The target is an outer membrane adhesin-like protein, possibly a single domain of it.

Target sequence: MNYKPVKAVMLRNNDKFIDVDGVITVTNFKMNFREDIVTFTATKEDGSTSERWIAMDRLVNKVVG

Starting nanobody (VHH), numbered sequentially along the chain: QVQLQESGGGLVQAGGSLRLSCAASGNTISNYDIGWYRQAPGKEREFVAAIFTGGRTTYADSVKGRFTISRDNAKNTVYLQMNSLKPEDTAVYYCASDLGGYWGQGTQVTVSS

Here is the predicted structure of the unmutated complex.
Amino acid sequence: MNYKPVKAVMLRNNDKFIDVDGVITVTNFKMNFREDIVTFTATKEDGSTSERWIAMDRLVNKVVG
Amino acid sequence: QVQLQESGGGLVQAGGSLRLSCAASGNTISNYDIGWYRQAPGKEREFVAAIFTGGRTTYADSVKGRFTISRDNAKNTVYLQMNSLKPEDTAVYYCASDLGGYWGQGTQVTVSS
């Protein structure tokens, strides 16, 4: 699996990144410039979802290729 | 993986103070950005404050100047010091990690007038 470190603010809907417990798919992506975070719905490989937040400048390993 | 456990909630008079704790187990808390969120009955969960791995902090406008988030790495714990509490601050308070999306079970804060 190929991946590239990107700032969380560069993620887009339907991107995937390698999280602590596996790969998640990003949907409902929103920027919150006042708190300097992004929020999104994460879908895990088993189909479960959760609400997530990450600092805009946090590097995440986006899945590429 | 990390498990997060909140404590320190309770009943307090308006104008009073509480300190909430978010204790981590299973991993080192300083590897995560940690945020506090709150949810009042019938309302959506809202952002309160966060402390980032580098130590920078950010706050919702409704709590700026009244709440302070901090981290004690030796105790593997993040704190939310809440001063000048208002009835509007009544909620269940949750701590959450950025990576892994781990949430605590919540601690109730009730501010009486």

All structures and binding outcomes here are computer predictions, not measurements.

The first round makes two changes to the starting nanobody, T58N and D98E, which in silico should sharply lower affinity. In CDR2, the binder's T58 lies against target E35 and hydrogen-bonds to its backbone. In CDR3, D98 makes a backbone hydrogen bond with target R52, rests against target W53, I54 and R58, and forms a salt bridge with that last arginine. The variant cannot be placed reliably on the target, so its contacts are unknown and neither change can be singled out. The starting design remains the template, the best design so far on which each round builds.

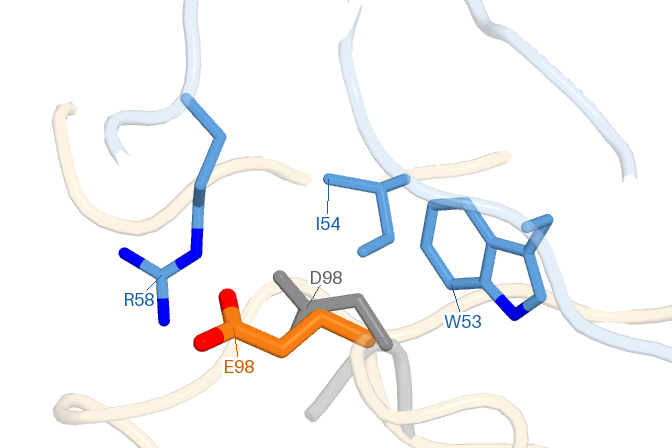
D98E is shown with the variant laid onto the earlier design's pose, the old side chain in gray, the new one in orange, and target W53, I54 and R58 in blue. Throughout, dashed lines are the polar contacts of just the one model drawn; some don't hold up in repeat predictions, and the text doesn't count them.

Round two, I34M in CDR1, is predicted to improve binding. Isoleucine and methionine both only graze target W53, so the contacts do not explain the gain. The flexible, unbranched methionine may act indirectly, through packing within the nanobody. M34 joins the template.

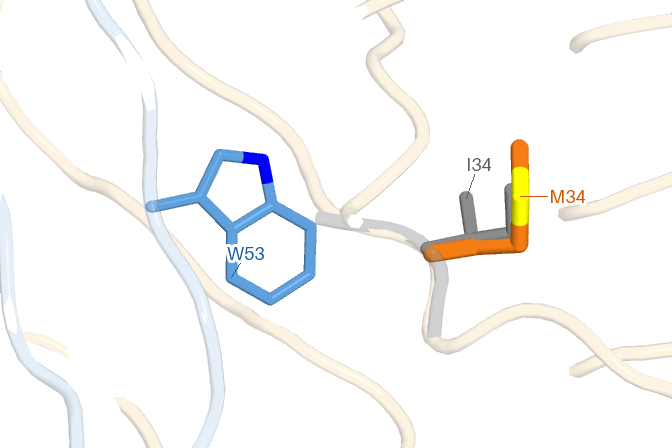
I34M is shown beside target W53.

The L99V variant of round three is expected to bind less tightly than the template. In CDR3, L99 leans on target R58, whereas the shorter valine meets target V20. The binder's S97 loses its backbone hydrogen bond to target W53, while its R56 gains contact with target D36. Valine branches close to the backbone and may suit this loop poorly. The template keeps L99.

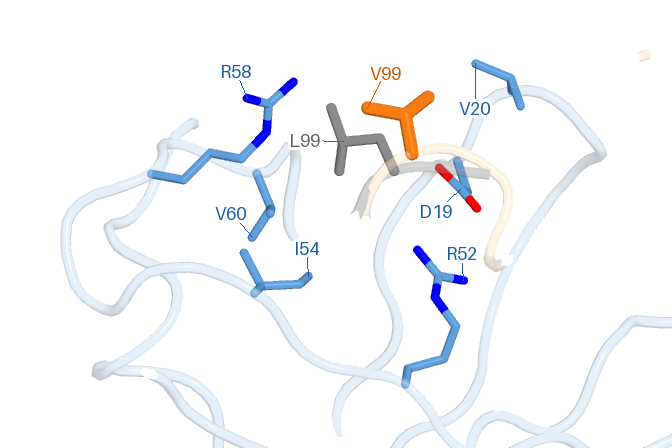
L99V is shown among target D19, V20, R52, I54, R58 and V60.

For F52M with S97Y, in round four, the prediction is a large decrease in binding. The binder's F52 sets its ring against target I37 and A55, and S97 hydrogen-bonds through the backbone to target W53. No dependable bound arrangement emerges for the variant. Losing a flat hydrophobic ring or crowding CDR3 with a tyrosine could each be responsible, and both changes are dropped.

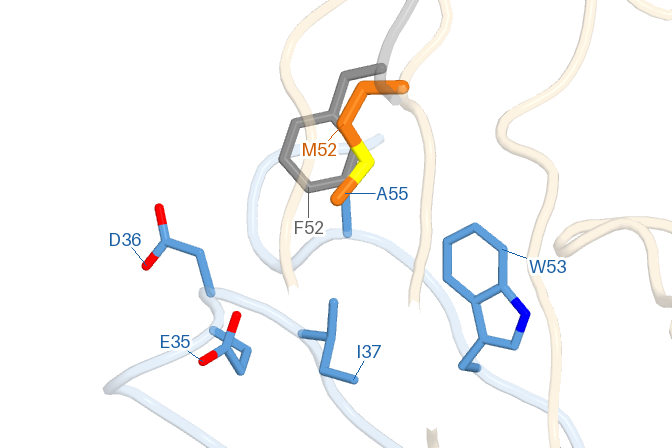
F52M is shown with target E35, D36, I37, W53 and A55.

Round five tries L99P, which in silico should leave affinity about where it is. Like valine, proline trades target R58 for V20, so that trade alone is unlikely to explain round three. Three binder residues lose backbone hydrogen bonds: N31 to target R58, S97 to target W53 and D98 to target R52. However, D98 gains a salt bridge with the same R52, which may offset the losses. The template is unchanged.

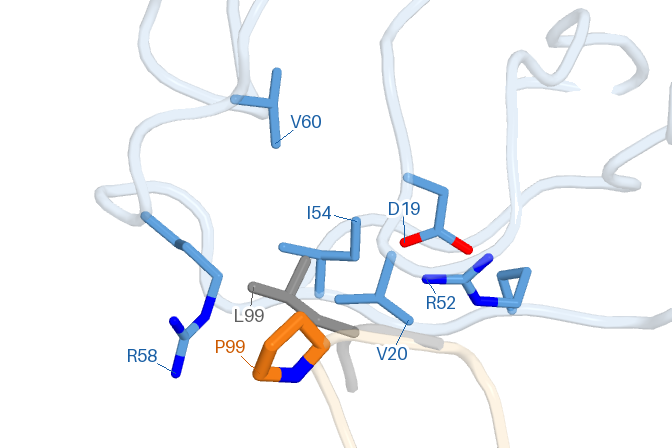
L99P is shown near target V20, R52 and R58.

Round six pairs A96S with L99P, and together they improve predicted binding. Proline brings the same gains and losses as before. The difference is at binder position 96, where alanine hardly reaches target W53 but serine both rests against it and hydrogen-bonds to it. Since L99P alone is neutral, the gain points to A96S, at least alongside proline. A hydroxyl probably suits this spot because it adds a polar bond with little bulk. Both changes enter the template.

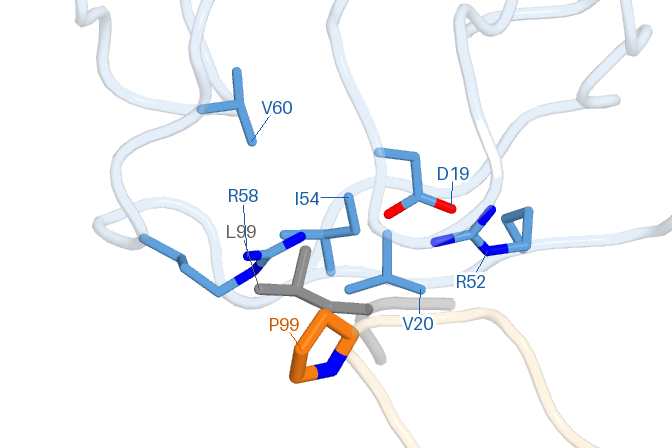
L99P, here made together with A96S, is shown near target V20, R52 and R58.

In round seven, the variant carrying M34Y and T58R is modelled as binding more tightly than the template. Tyrosine at binder position 34 stays at the fringe of target W53. The binder's new R58 gives up threonine's hydrogen bond to the backbone of target E35, but lies along both E35 and D36 and forms a salt bridge with D36. Elsewhere, binder A50 leaves target W53, and P99 shifts from target V20 to target R58. A long, positive side chain is a plausible match for two acidic residues, although this round cannot separate the changes. Both are carried forward.

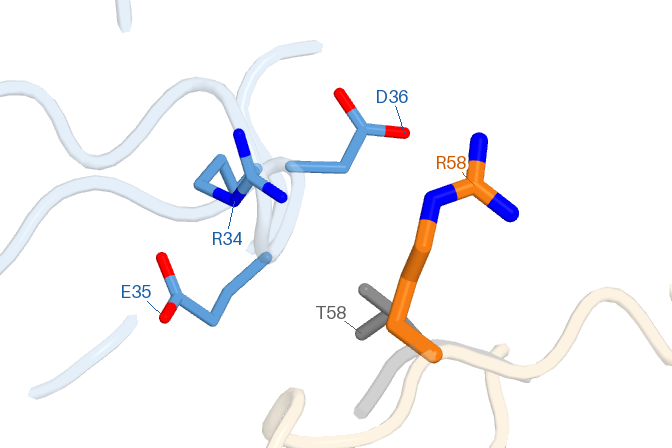
The binder's T58R is shown with target R34, E35 and D36.

For G100E, in round eight, the computed effect is a steep fall in binding. This CDR3 glycine sits just within reach of target D19, V20 and R52, and with glutamate there the complex has no trustworthy model. The loop may need glycine's small size or backbone freedom, or the added acid may be repelled by target D19. G100 stays.

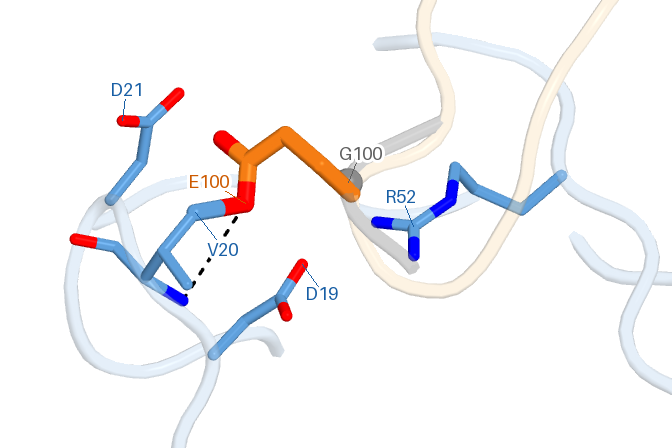
G100E is shown with target D19, V20, D21 and R52.

Round nine combines T53R and R58T on the binder, which in silico should not appreciably alter affinity. The restored T58 recovers its hydrogen bond to the backbone of target E35 and forfeits the salt bridge with target D36. At binder position 53, a threonine that scarcely meets target R58 becomes an arginine, bringing two positive charges close together. Binder D33 loses its salt bridge to that target arginine, while D98 gains contact with it and A50 returns to target W53. The added packing may balance the poorer charge pairing, but the contacts do not clearly account for the tie. Neither change is kept.

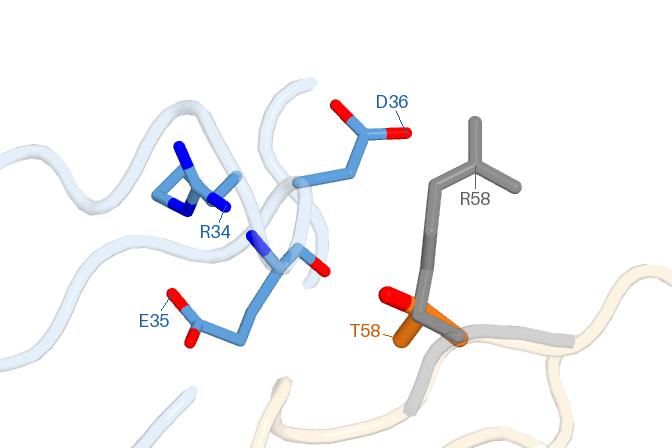
The binder's R58T is shown with target R34, E35 and D36.

Round ten makes Y34M alone, and it hardly moves predicted binding. Either side chain only brushes target W53, though binder A50 regains its contact with that tryptophan. This variant is also the round six design plus T58R, so it suggests that the arginine supplies the gain in round seven. The template retains Y34.

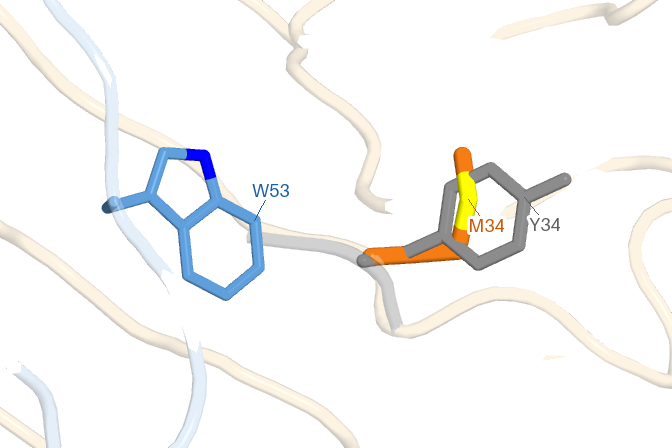
Y34M is shown beside target W53.

The round eleven variant, with F52I and S96T, is expected to bind far less tightly than the template. Threonine preserves serine's hydrogen bond and contact with target W53. Isoleucine at binder position 52 still meets target A55, but touches W53 in place of I37. Other contacts appear, including binder A50 on target W53, P99 on target V20, and a hydrogen bond from binder T53 to target R58. Losing the ring over target I37 is the more visible explanation, but threonine's extra methyl could also be costly. Both changes are set aside.

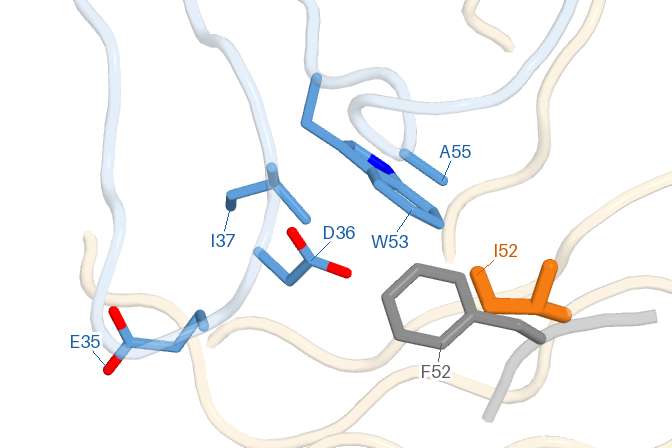
F52I is shown with target E35, D36, I37, W53 and A55.

For G101Q, in round twelve, the prediction is a large loss of binding. The binder's G101 makes only glancing contact with target R52, and the glutamine variant finds no convincing position on the target. With so little direct contact to lose, the likelier cause is that CDR3 needs a compact, flexible residue here. The glycine remains.

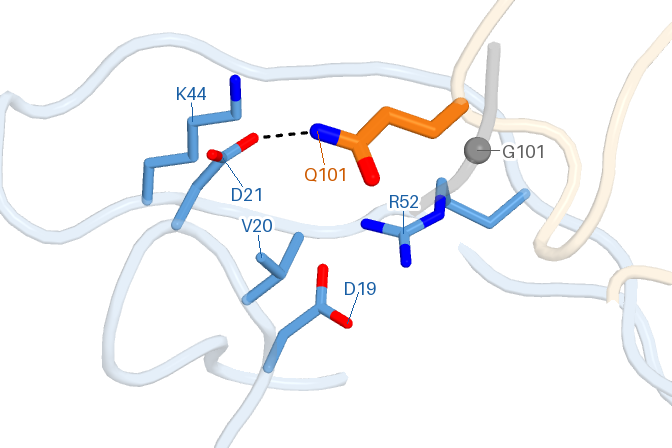
G101Q is shown with target D19, V20, D21, K44 and R52.

Round thirteen introduces Y34I and P99Y, which in silico should greatly reduce affinity. Binder position 34 remains marginal to target W53. Where proline rests on target R58, tyrosine reaches target F17, V20, R58 and V60 and hydrogen-bonds to the backbone of L59. Backbone hydrogen bonds also form from D98 to target R52 and from G100 to target D19. Against this, D98 loses its salt bridge with target R52, and framework W103 loses its hydrogen bond to the backbone of target E51. The large ring may gain its contacts by displacing its neighbours, and round two suggests that isoleucine carries a cost of its own. The template stands.

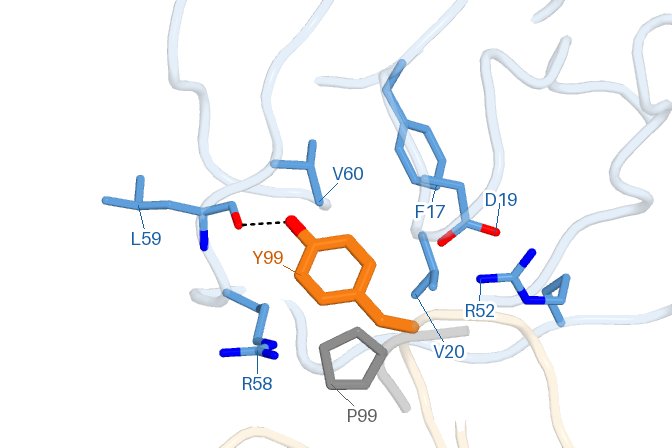
P99Y is shown among target F17, V20, R58, L59 and V60.

Round fourteen, G35F with D98I, severely impairs predicted binding. The binder's G35 lies at the edge of target W53, while D98 forms salt bridges with target R52 and R58 and touches I54. The variant's placement is too uncertain to read contacts from. Phenylalanine may not fit where glycine sits, and isoleucine cannot pair with either arginine, so either could be at fault. Neither is adopted.

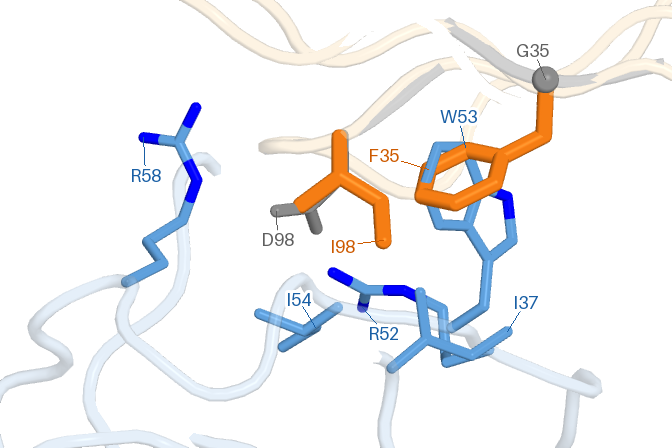
D98I and G35F are shown with the variant laid onto the earlier design's pose, near target I37, R52, W53, I54 and R58.

In round fifteen, the binder's R58Q variant is computed to bind less tightly than the template. Glutamine still lies against target E35 and D36, but the salt bridge to D36 is gone. Because the packing partners stay the same, this single change suggests that arginine's charge matters beyond its length. Round nine loses the same bridge without a net penalty, though a second change clouds that comparison. The arginine is retained.

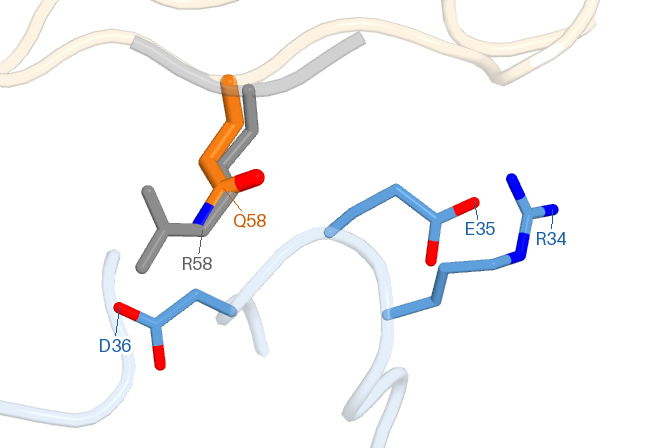
The binder's R58Q is shown with target R34, E35 and D36.

For F52H with D98I, in round sixteen, modelled binding drops steeply. The smaller, more polar histidine holds on to target A55 but loses I37. Isoleucine at binder position 98 lies against target W53, I54 and R58, without aspartate's salt bridges. Binder P99 moves from target R58 to V20, A50 meets target W53, and G100 gains a backbone hydrogen bond to target D19. Nonpolar contact may be a poor substitute for charge pairing here, but that cost cannot be separated from the loss of F52. Both changes are discarded.

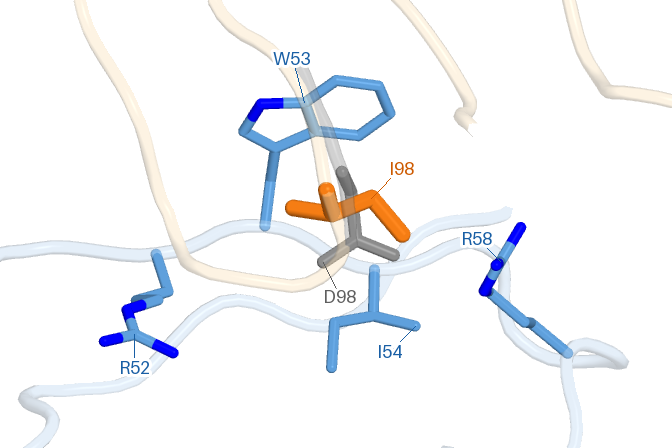
D98I is shown with target R52, W53, I54 and R58.

The best design overall is the template from round seven, which differs from the start by I34Y, T58R, A96S and L99P. It is predicted to bind far better than the starting nanobody, with moderate confidence in the modelled interface.

Final sequence: QVQLQESGGGLVQAGGSLRLSCAASGNTISNYDYGWYRQAPGKEREFVAAIFTGGRTRYADSVKGRFTISRDNAKNTVYLQMNSLKPEDTAVYYCSSDPGGYWGQGTQVTVSS

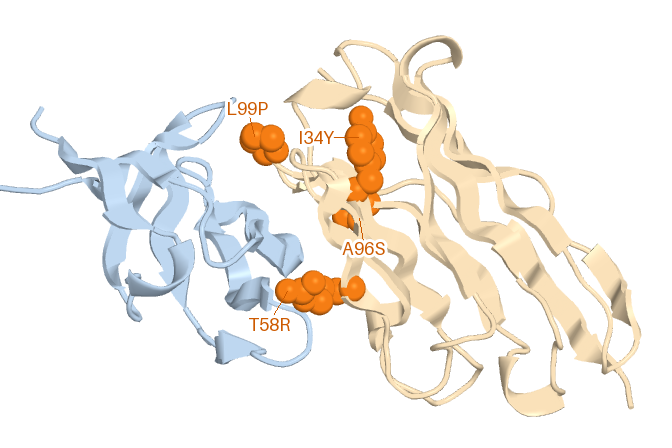
The whole final complex is shown with the target in pale blue, the binder in pale orange, and the side chains that differ from the start as orange spheres.

The predictions favor a binder that surrounds target W53 and matches the charges on either side. Binder D33, Y37, S96 and W103 gather around that tryptophan, with a small hydrogen-bonding serine preferred to alanine at 96. The aromatic F47 and F52 cover target I37. Acidic D33 and D98 pair with target R58, and D98 also pairs with target R52. On the other side, the binder's R56 and R58 supply positive charge to target D36, with R56 also reaching target D57. Framework D61 pairs with target R34, although binder K64 puts a like charge nearby.

Binder position 34 does about equally well with methionine or tyrosine and less well with isoleucine, while 99 accepts leucine or proline better than valine. The predictions argue against glutamate at 100 and glutamine at 101, where glycine is the safer choice. Every variant that replaces F52 or D98, or puts an aromatic ring at binder position 35, 97 or 99, also fares far worse. Each of those carries a second change, so the individual costs remain uncertain, but the favored course is to keep F52 and D98 and avoid extra bulk in CDR3.